The target was an Fe-S oxidoreductase from Thermoproteaceae, possibly a single domain of the protein. Its site comprised an exposed strand, the helix after it and a proline-containing loop.

Target sequence: MFSCPIGCPSDCCKFETIEEAPVVLEDEIPILTKEAEKIGVKLTFREYGFYNGVKLYKWVIEGWCPFYKGRCTIHEKKPLACRMYPLVLNLKTGEIYLSDKCLWVKINGPKPLDHFPTEKEALRRLVVMLKIK

Starting minibinder, 94 residues: VSNAELERVARKQYEESRKNRLVYVPAKEPDEEESSAEYYIGRLATLLLLALRGRATAETYRGMESIYRKLEGRELSPDHRRAVEAYLIIRARQ

Folding the sequences together gives this model.
């Protein structure tokens, strides 16, 4: 069953390339912006096209996520991409893969979705919002 | 054998494993008896690098031992044998 290992370096909150940065829904931007205002930071979003009429954005993060302070500080306000981590949906193919940055995944290797009950629910919500059959 | 040499061995196999790395969610538990030596060596190398950099936990060491047990008795290339030997050296230092 998935759980963050003790001593995990939290590489899920560190972004070295734009390809690693989360894709967020247009509706998620106001929530993130409000949280960013609380800590005095400005977020950058780049248009990432449409999926089934739903507008997507790349949340541009270079280095550490601004909400990371030894742990994520916006818990229930996280975008779905972060809630479903280490699960990642490939929008081009419809396939689901596991992030190779995740320490749990490195230790345990690939595992079926049943090992990720909380993250699977976030993925299910994303599938519904993106109108994937 | 120095930590620098052990890290060089582990890094070589880690880099080789990255060339073929697509980590899709499987429909069912993988059949570990049918997984290739290259697969296990790649996972072992990844965890070895964490250990050599001081970032390993008890879970990391248990993972490496589990992988080692899957590699026991298999015919390994010289490079794969070096990675297993690097693990055994690290284990012995614990």
């Amino acid at each position: 069953m998935f759980s963050c290992p003790i001593g995990c370096p939290s590489d899920c909150c560190k972004f070295e390339t734009i390809e690693e940065a989360p894709v967020v829904l247009e509706d998620e931007i106001p929530i993130l912006t409000k949280e960013a205002e609380k800590i005095g930071v400005k977020l950058t979003f780049r248009e990432y096209g449409f999926y089934n009429g739903v507008k997507l954005y790349k949340w541009v993060i270079e280095g550490w996520c601004p909400f990371y302070k030894g742990r994520c500080t916006i818990h229930e306000k996280k975008p779905l991409a972060c809630r479903m981590y280490p699960l990642v949906l490939n929008l081009k193919t419809g396939e689901i893969y596991l992030s190779d940055k995740c320490l749990w995944v490195k230790i345990n290797g690939p595992k079926p979705l049943d090992h990720f009950p909380t993250e699977k629910e976030a993925l299910r919500r994303l599938v519904v919002m993106l109108k994937i059959k | 054998v120095s930590n620098a040499e052990l890290e060089r061995v582990a890094r070589k196999q880690y880099e080789e494993s990255r060339k073929n790395r697509l980590v899709y969610v499987p429909a069912k538990e993988p059949d570990e008896e049918e997984s290739s030596a290259e697969y296990y060596i790649g996972r072992l190398a990844t965890l070895l690098l964490l250990a050599l950099r001081g970032r390993a936990t008890a879970e990391t060491y248990r993972g490496m031992e589990s992988i080692y047990r899957k590699l026991e008795g298999r015919e390994l290339s010289p490079d794969h044998r070096r990675a297993v030997e690097a693990y055994l050296i690290i284990r012995a230092r614990q």

In the starting model, binder Val23 and Val25 paired through their backbones with target Leu98 and Ile96. The binder's second and third helices met the target helix around Leu103, Lys106 and Ile107, while binder Pro26 lay against the target loop from Pro110 to Pro112. Every structure and binding outcome here came from computation, and none was measured. Each variant was built on, and compared with, the best design so far, called the incumbent.

## Variant 1: E59W/T60I

In the binder's third helix, Glu59 rested against target Ile107, which binder Thr60 only grazed. Replacing them with tryptophan and isoleucine was predicted to be damaging. No reliable bound arrangement emerged, so new contacts could not be assigned. Added bulk may have crowded the target helix, but either change could have been responsible.

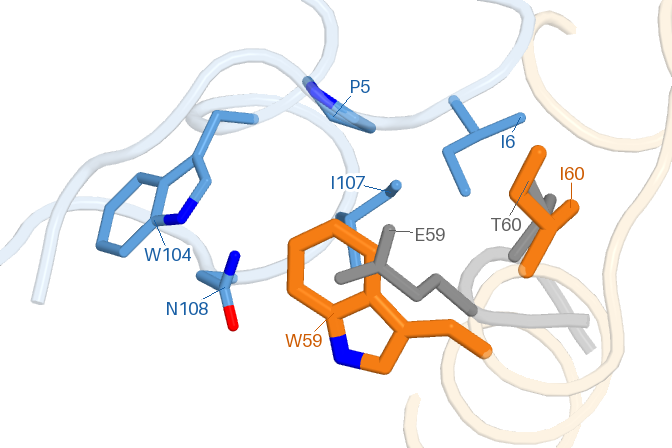
E59W/T60I near target Ile6, Trp104 and Ile107, with old side chains in gray, new ones in orange and target residues in blue. These views use one predicted model apiece and draw its polar contacts as dashes; the description keeps to bonds found in a majority of the models.

## Variant 2: R43E

Arg43, on the binder's second helix, hydrogen-bonded to the backbone of target Ile107. Glutamate here was predicted to be severely damaging, and the binder could not be placed with confidence. Arginine can donate hydrogen bonds to backbone carbonyls and glutamate cannot, which probably mattered.

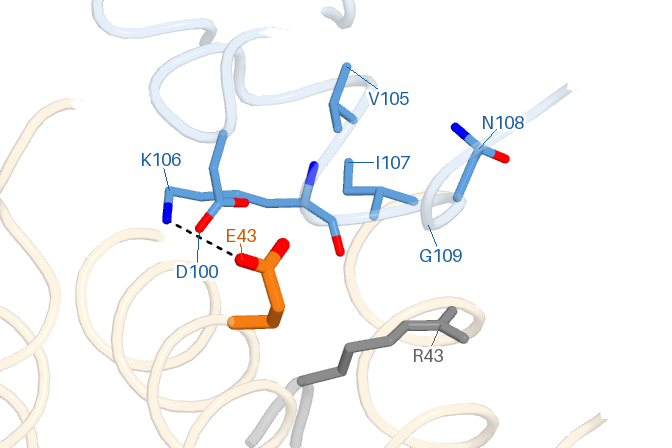
R43E beside the target stretch from Val105 to Gly109.

## Variant 3: R43M/L50Q

Methionine replaced binder Arg43, the partner of the target Ile107 backbone, and glutamine replaced Leu50, which touched target Leu103 from the same binder helix. The prediction was strongly damaging, with no dependable complex. A lost hydrogen bond and a more polar side chain at a hydrophobic contact were both plausible causes.

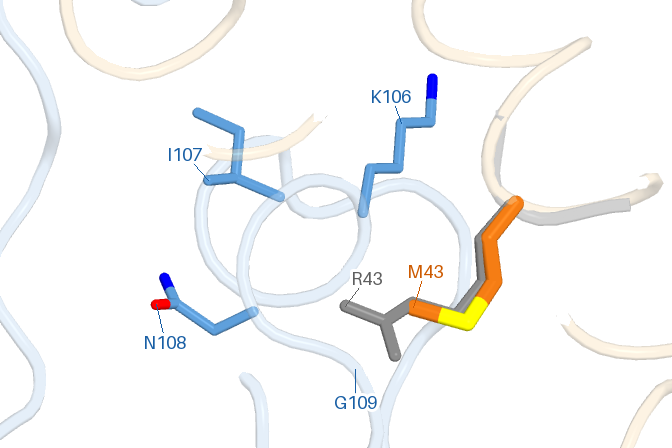
R43M near target Lys106 to Gly109, with the variant overlaid on the earlier design's pose.

## Variant 4: R43Q

Binder Arg43, with its bond to the target Ile107 backbone, became glutamine. This change was predicted to be highly damaging and left the binding geometry uncertain. Glutamine can donate hydrogen bonds, so a donor alone seemed insufficient without arginine's reach or charge.

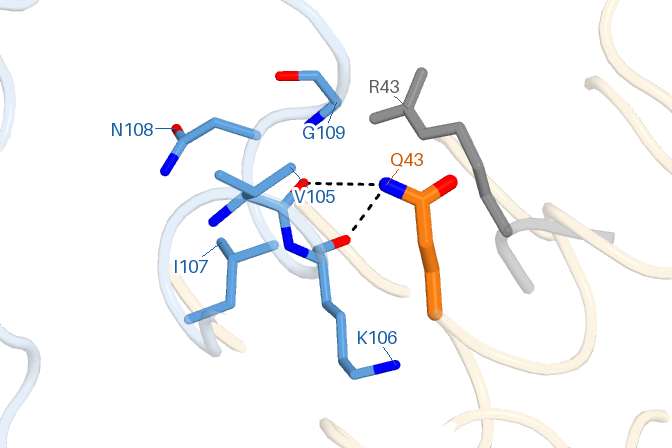
R43Q alongside target Lys106, Ile107 and Asn108.

## Variant 5: R43K

Lysine took the place of binder Arg43 opposite the target Ile107 backbone. Although it kept the positive charge, it too was predicted to be severely damaging, and no trustworthy pose resulted. The replacements together suggested a need for arginine's long side chain and flat guanidinium group, which can engage carbonyls at a helix end.

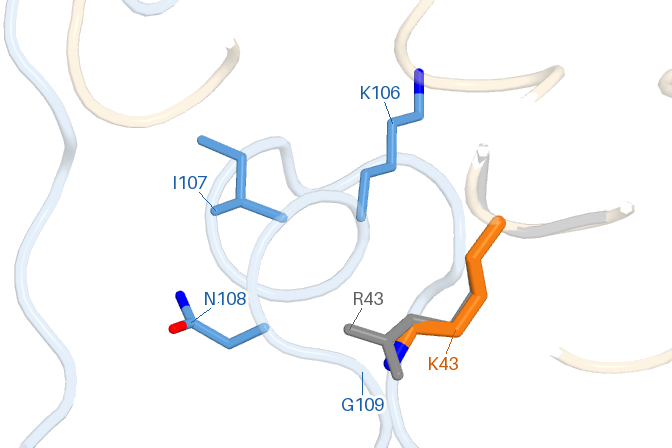
R43K by target Lys106 to Gly109, with the variant superposed on the earlier design's pose.

## Variant 6: L50V/E59Y

Binder Leu50, against target Leu103, became valine, and binder Glu59, against target Ile107, became tyrosine. The pair was predicted to be damaging. Its placement was too uncertain to read contacts from. Valine is shorter and less suited to helices, and tyrosine may have been too large, but their effects were not separated.

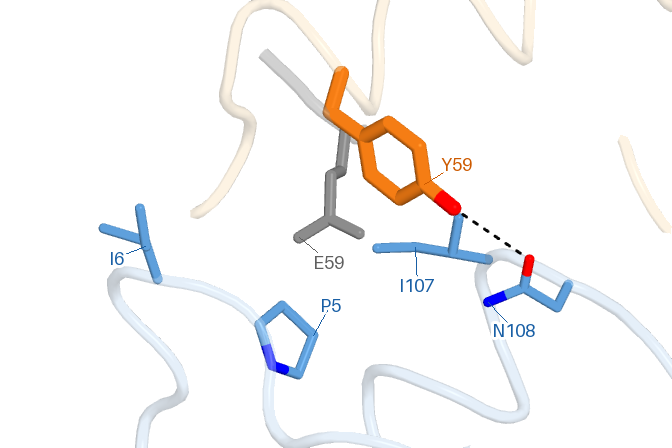
E59Y among target Pro5, Ile6, Ile107 and Asn108.

## Variant 7: L47Y/E59F

Leu47 and Glu59 contacted target Ile107 from the binder's second and third helices. Making both aromatic was predicted to be very damaging, again without a credible bound model. The rings may not have fitted around that isoleucine, although an aromatic at binder position 59 was never examined alone.

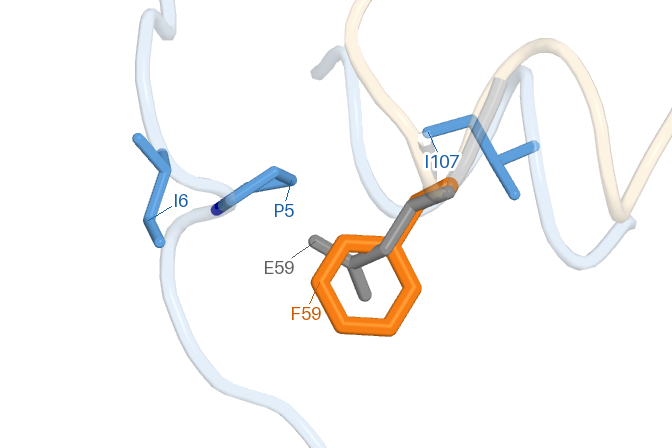
E59F near target Pro5, Ile6 and Ile107, with the variant placed on the earlier design's pose.

## Variant 8: V23L

On the binder's strand, Val23 shared a backbone hydrogen bond with target Leu98 and nestled against target Leu98 and Pro110. Leucine was predicted to be tolerated, with no clear gain, so the starting design remained the incumbent. The backbone bond persisted while the packing shifted to target Asp100, suggesting room for a somewhat larger hydrophobic residue.

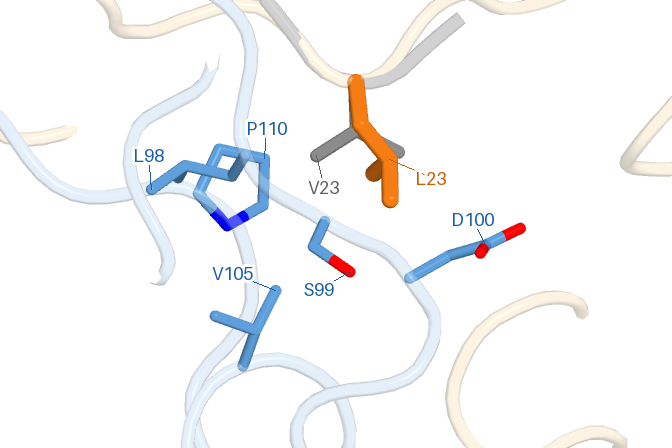
V23L with target Leu98, Asp100 and Pro110.

## Variant 9: Y24R

Tyr24, also on the binder's strand, lay across target Glu95 and Tyr97. Arginine was predicted to be advantageous, and this variant became the incumbent. Arg24 formed a salt bridge with target Glu95 while still leaning on Tyr97, and binder Arg21 gained a backbone hydrogen bond with target Asp100. Arginine probably suited this spot because its stem could cover the ring while its tip complemented the acid.

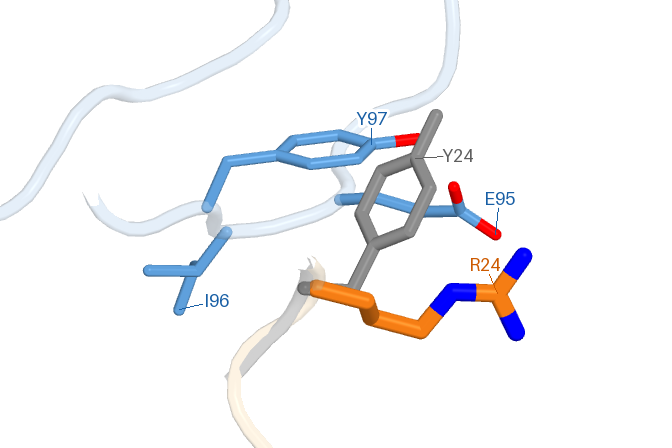
Y24R opposite target Glu95, Ile96 and Tyr97.

## Variant 10: A27E/K28F

Binder loop residues Ala27 and Lys28 made only glancing contact with target Pro112. Changing them to glutamate and phenylalanine was advantageous in the prediction, and both were carried forward. The new residues were just as peripheral. Elsewhere, binder Arg21 gained a salt bridge with target Glu16, binder Tyr39 contact with target Pro110, and binder Thr46 a hydrogen bond to target Lys106, while binder Leu22 left target Ser99. Local contacts did not explain the gain, which may have been indirect.

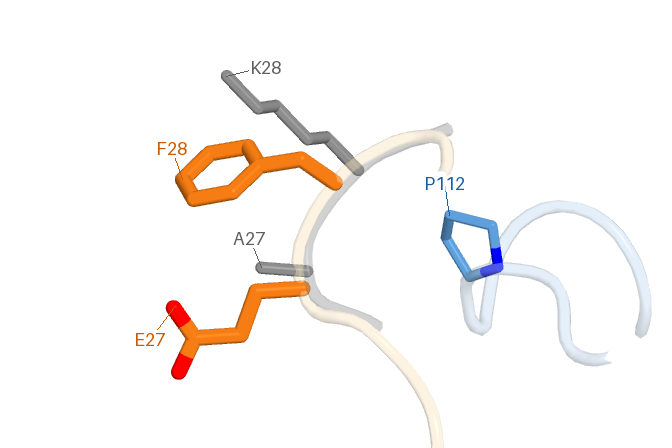
A27E/K28F beside target Pro112.

## Variant 11: V23S/F28K

Serine replaced binder Val23, which sat against target Leu98 and Pro110, and binder Phe28, at the fringe of target Pro112, reverted to lysine. The combination was predicted to be severely damaging. Ser23 kept the backbone bond but lost the packing, and Lys28 remained marginal. Binder Leu22, Tyr39 and Arg43 also lost packing with target Val88, Pro110 and Lys106, respectively. Removing a hydrophobic side chain may have loosened the interface, though the reversion could have contributed.

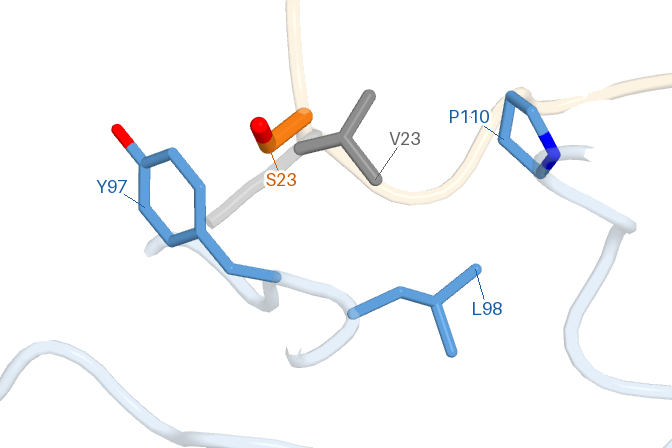
V23S near target Tyr97, Leu98 and Pro110.

## Variant 12: P26Q/R55H

Binder Pro26 fitted against target Pro110, Lys111 and Pro112, whereas Arg55, in another binder loop, had no lasting target contact. Glutamine and histidine in their places were predicted to be strongly damaging. Gln26 retained only target Pro110, and His55 brushed target Ile6. Packing also lapsed between binder Arg21 and target Lys101, and between binder Glu29 and target Pro112. Loss of the rigid proline ring seemed the likelier cause, but it was not isolated.

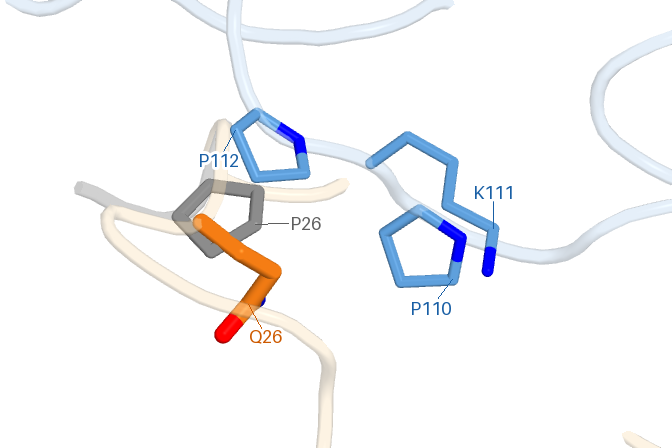
P26Q against target Pro110, Lys111 and Pro112.

## Variant 13: R21M/L50M

Binder loop residue Arg21 formed salt bridges with target Glu16 and Glu20 and a backbone bond with target Asp100, while touching the like-charged target Lys101. Binder Leu50 contacted target Leu103. Methionine at both positions was predicted to be highly damaging. Met21 held no persistent contact, whereas Met50 still reached target Leu103. This pointed toward the lost arginine interactions without excluding a cost at position 50.

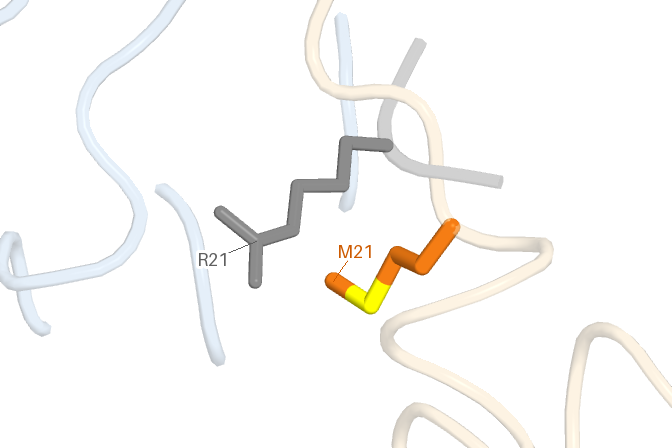
R21M with the old binder overlaid on the new pose and no target residue near enough to draw.

## Variant 14: L22Y/S35Y

Binder strand residue Leu22 touched target Val88 and Tyr97, and binder loop residue Ser35 had no regular partner. Tyrosines at both positions were predicted to be advantageous, giving a new incumbent. Tyr22 kept the leucine's contacts and added target Ser99, and Tyr35 reached target Pro110, although binder Val23 lost its packing with target Leu98. The rings probably covered more target surface, but neither could be credited alone.

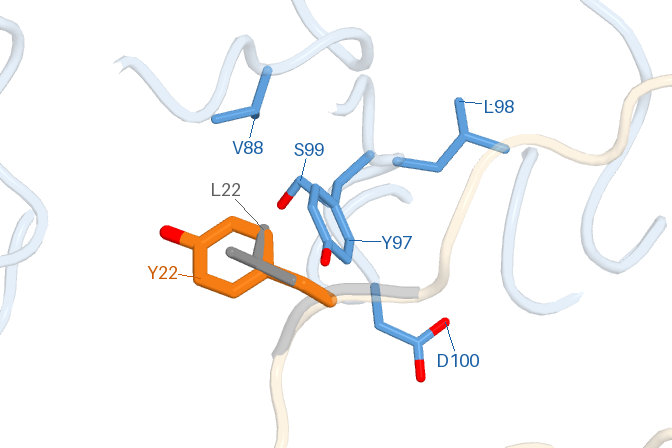
L22Y beside target Val88, Tyr97 and Ser99.

## Variant 15: R43V

In the incumbent, binder Arg43 hydrogen-bonded to the backbones of target Lys106 and Ile107 and lay along Lys106. Valine was predicted to be severely damaging. It touched both target residues but bonded to neither. Binder Tyr14 and Arg18 now engaged target Asp11, and binder Ser17 bonded to target Lys106. Meanwhile binder Arg21 lost its salt bridge with target Glu20, and binder Tyr39 and Thr46 lost packing with target Pro110 and Lys106. The binder appeared to have shifted, with the new contacts failing to replace the arginine's hold.

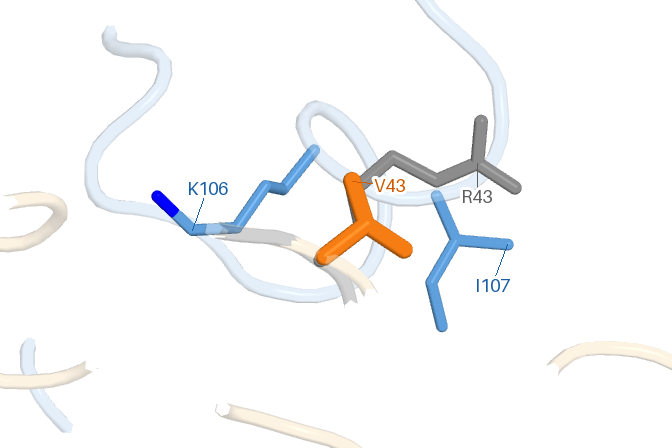
R43V at target Lys106 and Ile107, with the old binder superposed on the new pose.

## Variant 16: V25I/T57K

Binder Val25 paired with the backbone of target Ile96 and sat among target Ile96, Tyr97, Leu98, Pro112 and Leu113. Binder loop residue Thr57 touched target Ile6. Isoleucine and lysine were predicted to be tolerated, leaving the incumbent in place. Ile25 kept most of the packing but lost target Tyr97 and the backbone bond, and Lys57 found no stable partner. Binder Val23 regained packing with target Leu98 as binder Tyr22 left target Ser99. The retained hydrophobic contacts may have cushioned the losses.

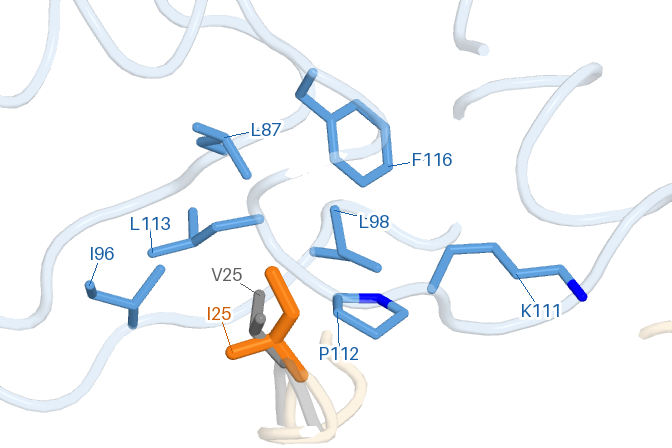
V25I among target Ile96, Leu98, Pro112 and Leu113.

## Variant 17: T60N

Thr60, in the binder's third helix, scarcely reached target Ile107. Asparagine was predicted to be damaging and was not kept. Its own contact was equally faint, but binder Arg18 switched from target Glu16 to Asp11, and binder Arg24 lost its salt bridge with target Glu95. Target Lys106 gained binder Tyr14 and Ser17 as partners and lost binder Leu47. Contacts at position 60 did not explain the result; an effect on the binder's helix packing was possible.

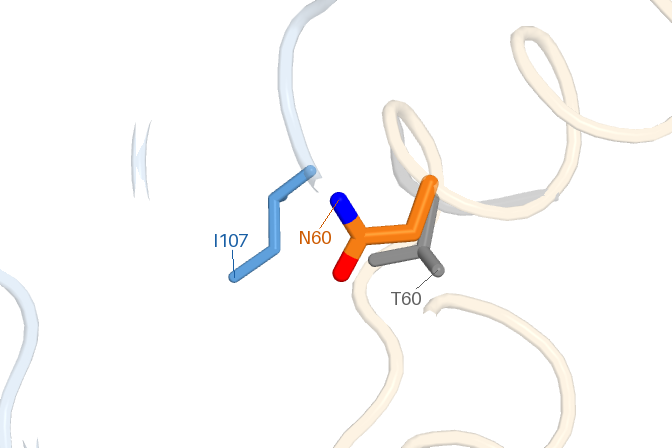
T60N near target Ile107, with the old binder placed on the new pose.

## The best design

Variant 14 ranked best overall. It carried L22Y/Y24R/A27E/K28F/S35Y, a set predicted to be strongly advantageous relative to the start, and its interface was modelled with confidence.

Final sequence: VSNAELERVARKQYEESRKNRYVRVPEFEPDEEEYSAEYYIGRLATLLLLALRGRATAETYRGMESIYRKLEGRELSPDHRRAVEAYLIIRARQ

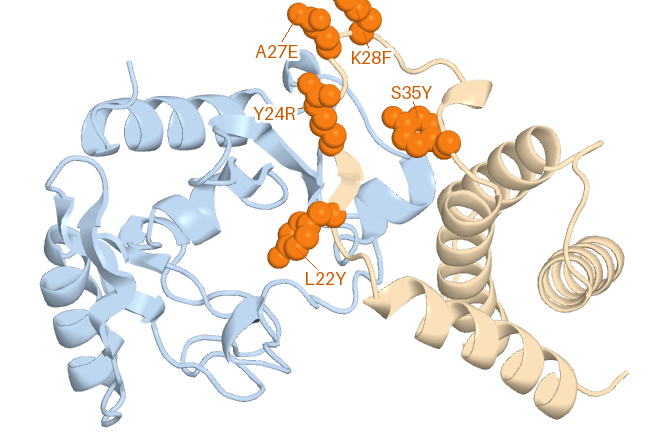
The final complex, with the target in pale blue, the binder in pale orange and side chains that differ from the start as orange spheres.

## What the target wanted

The predictions most clearly favored arginine at binder position 43, bonded to the backbone of target Lys106 and Ile107. Glutamate, glutamine, lysine and valine each carried a large predicted cost on their own.

Along the target strand, they favored backbone pairing with aliphatic side chains at binder positions 23 and 25, and arginine at 24 facing target Glu95. Evidence from paired changes also supported binder Arg21 near target Glu16 and Glu20, binder Pro26 against the target loop, and tyrosines at binder positions 22 and 35. Binder Glu27 and Phe28 were favored together, for unclear reasons.

At the target helix, the predictions favored keeping binder Leu47, Leu50, Glu59 and Thr60. They argued against asparagine at binder position 60 and, less certainly because other changes accompanied them, against aromatic rings at 47 and 59 or a small polar residue at 23.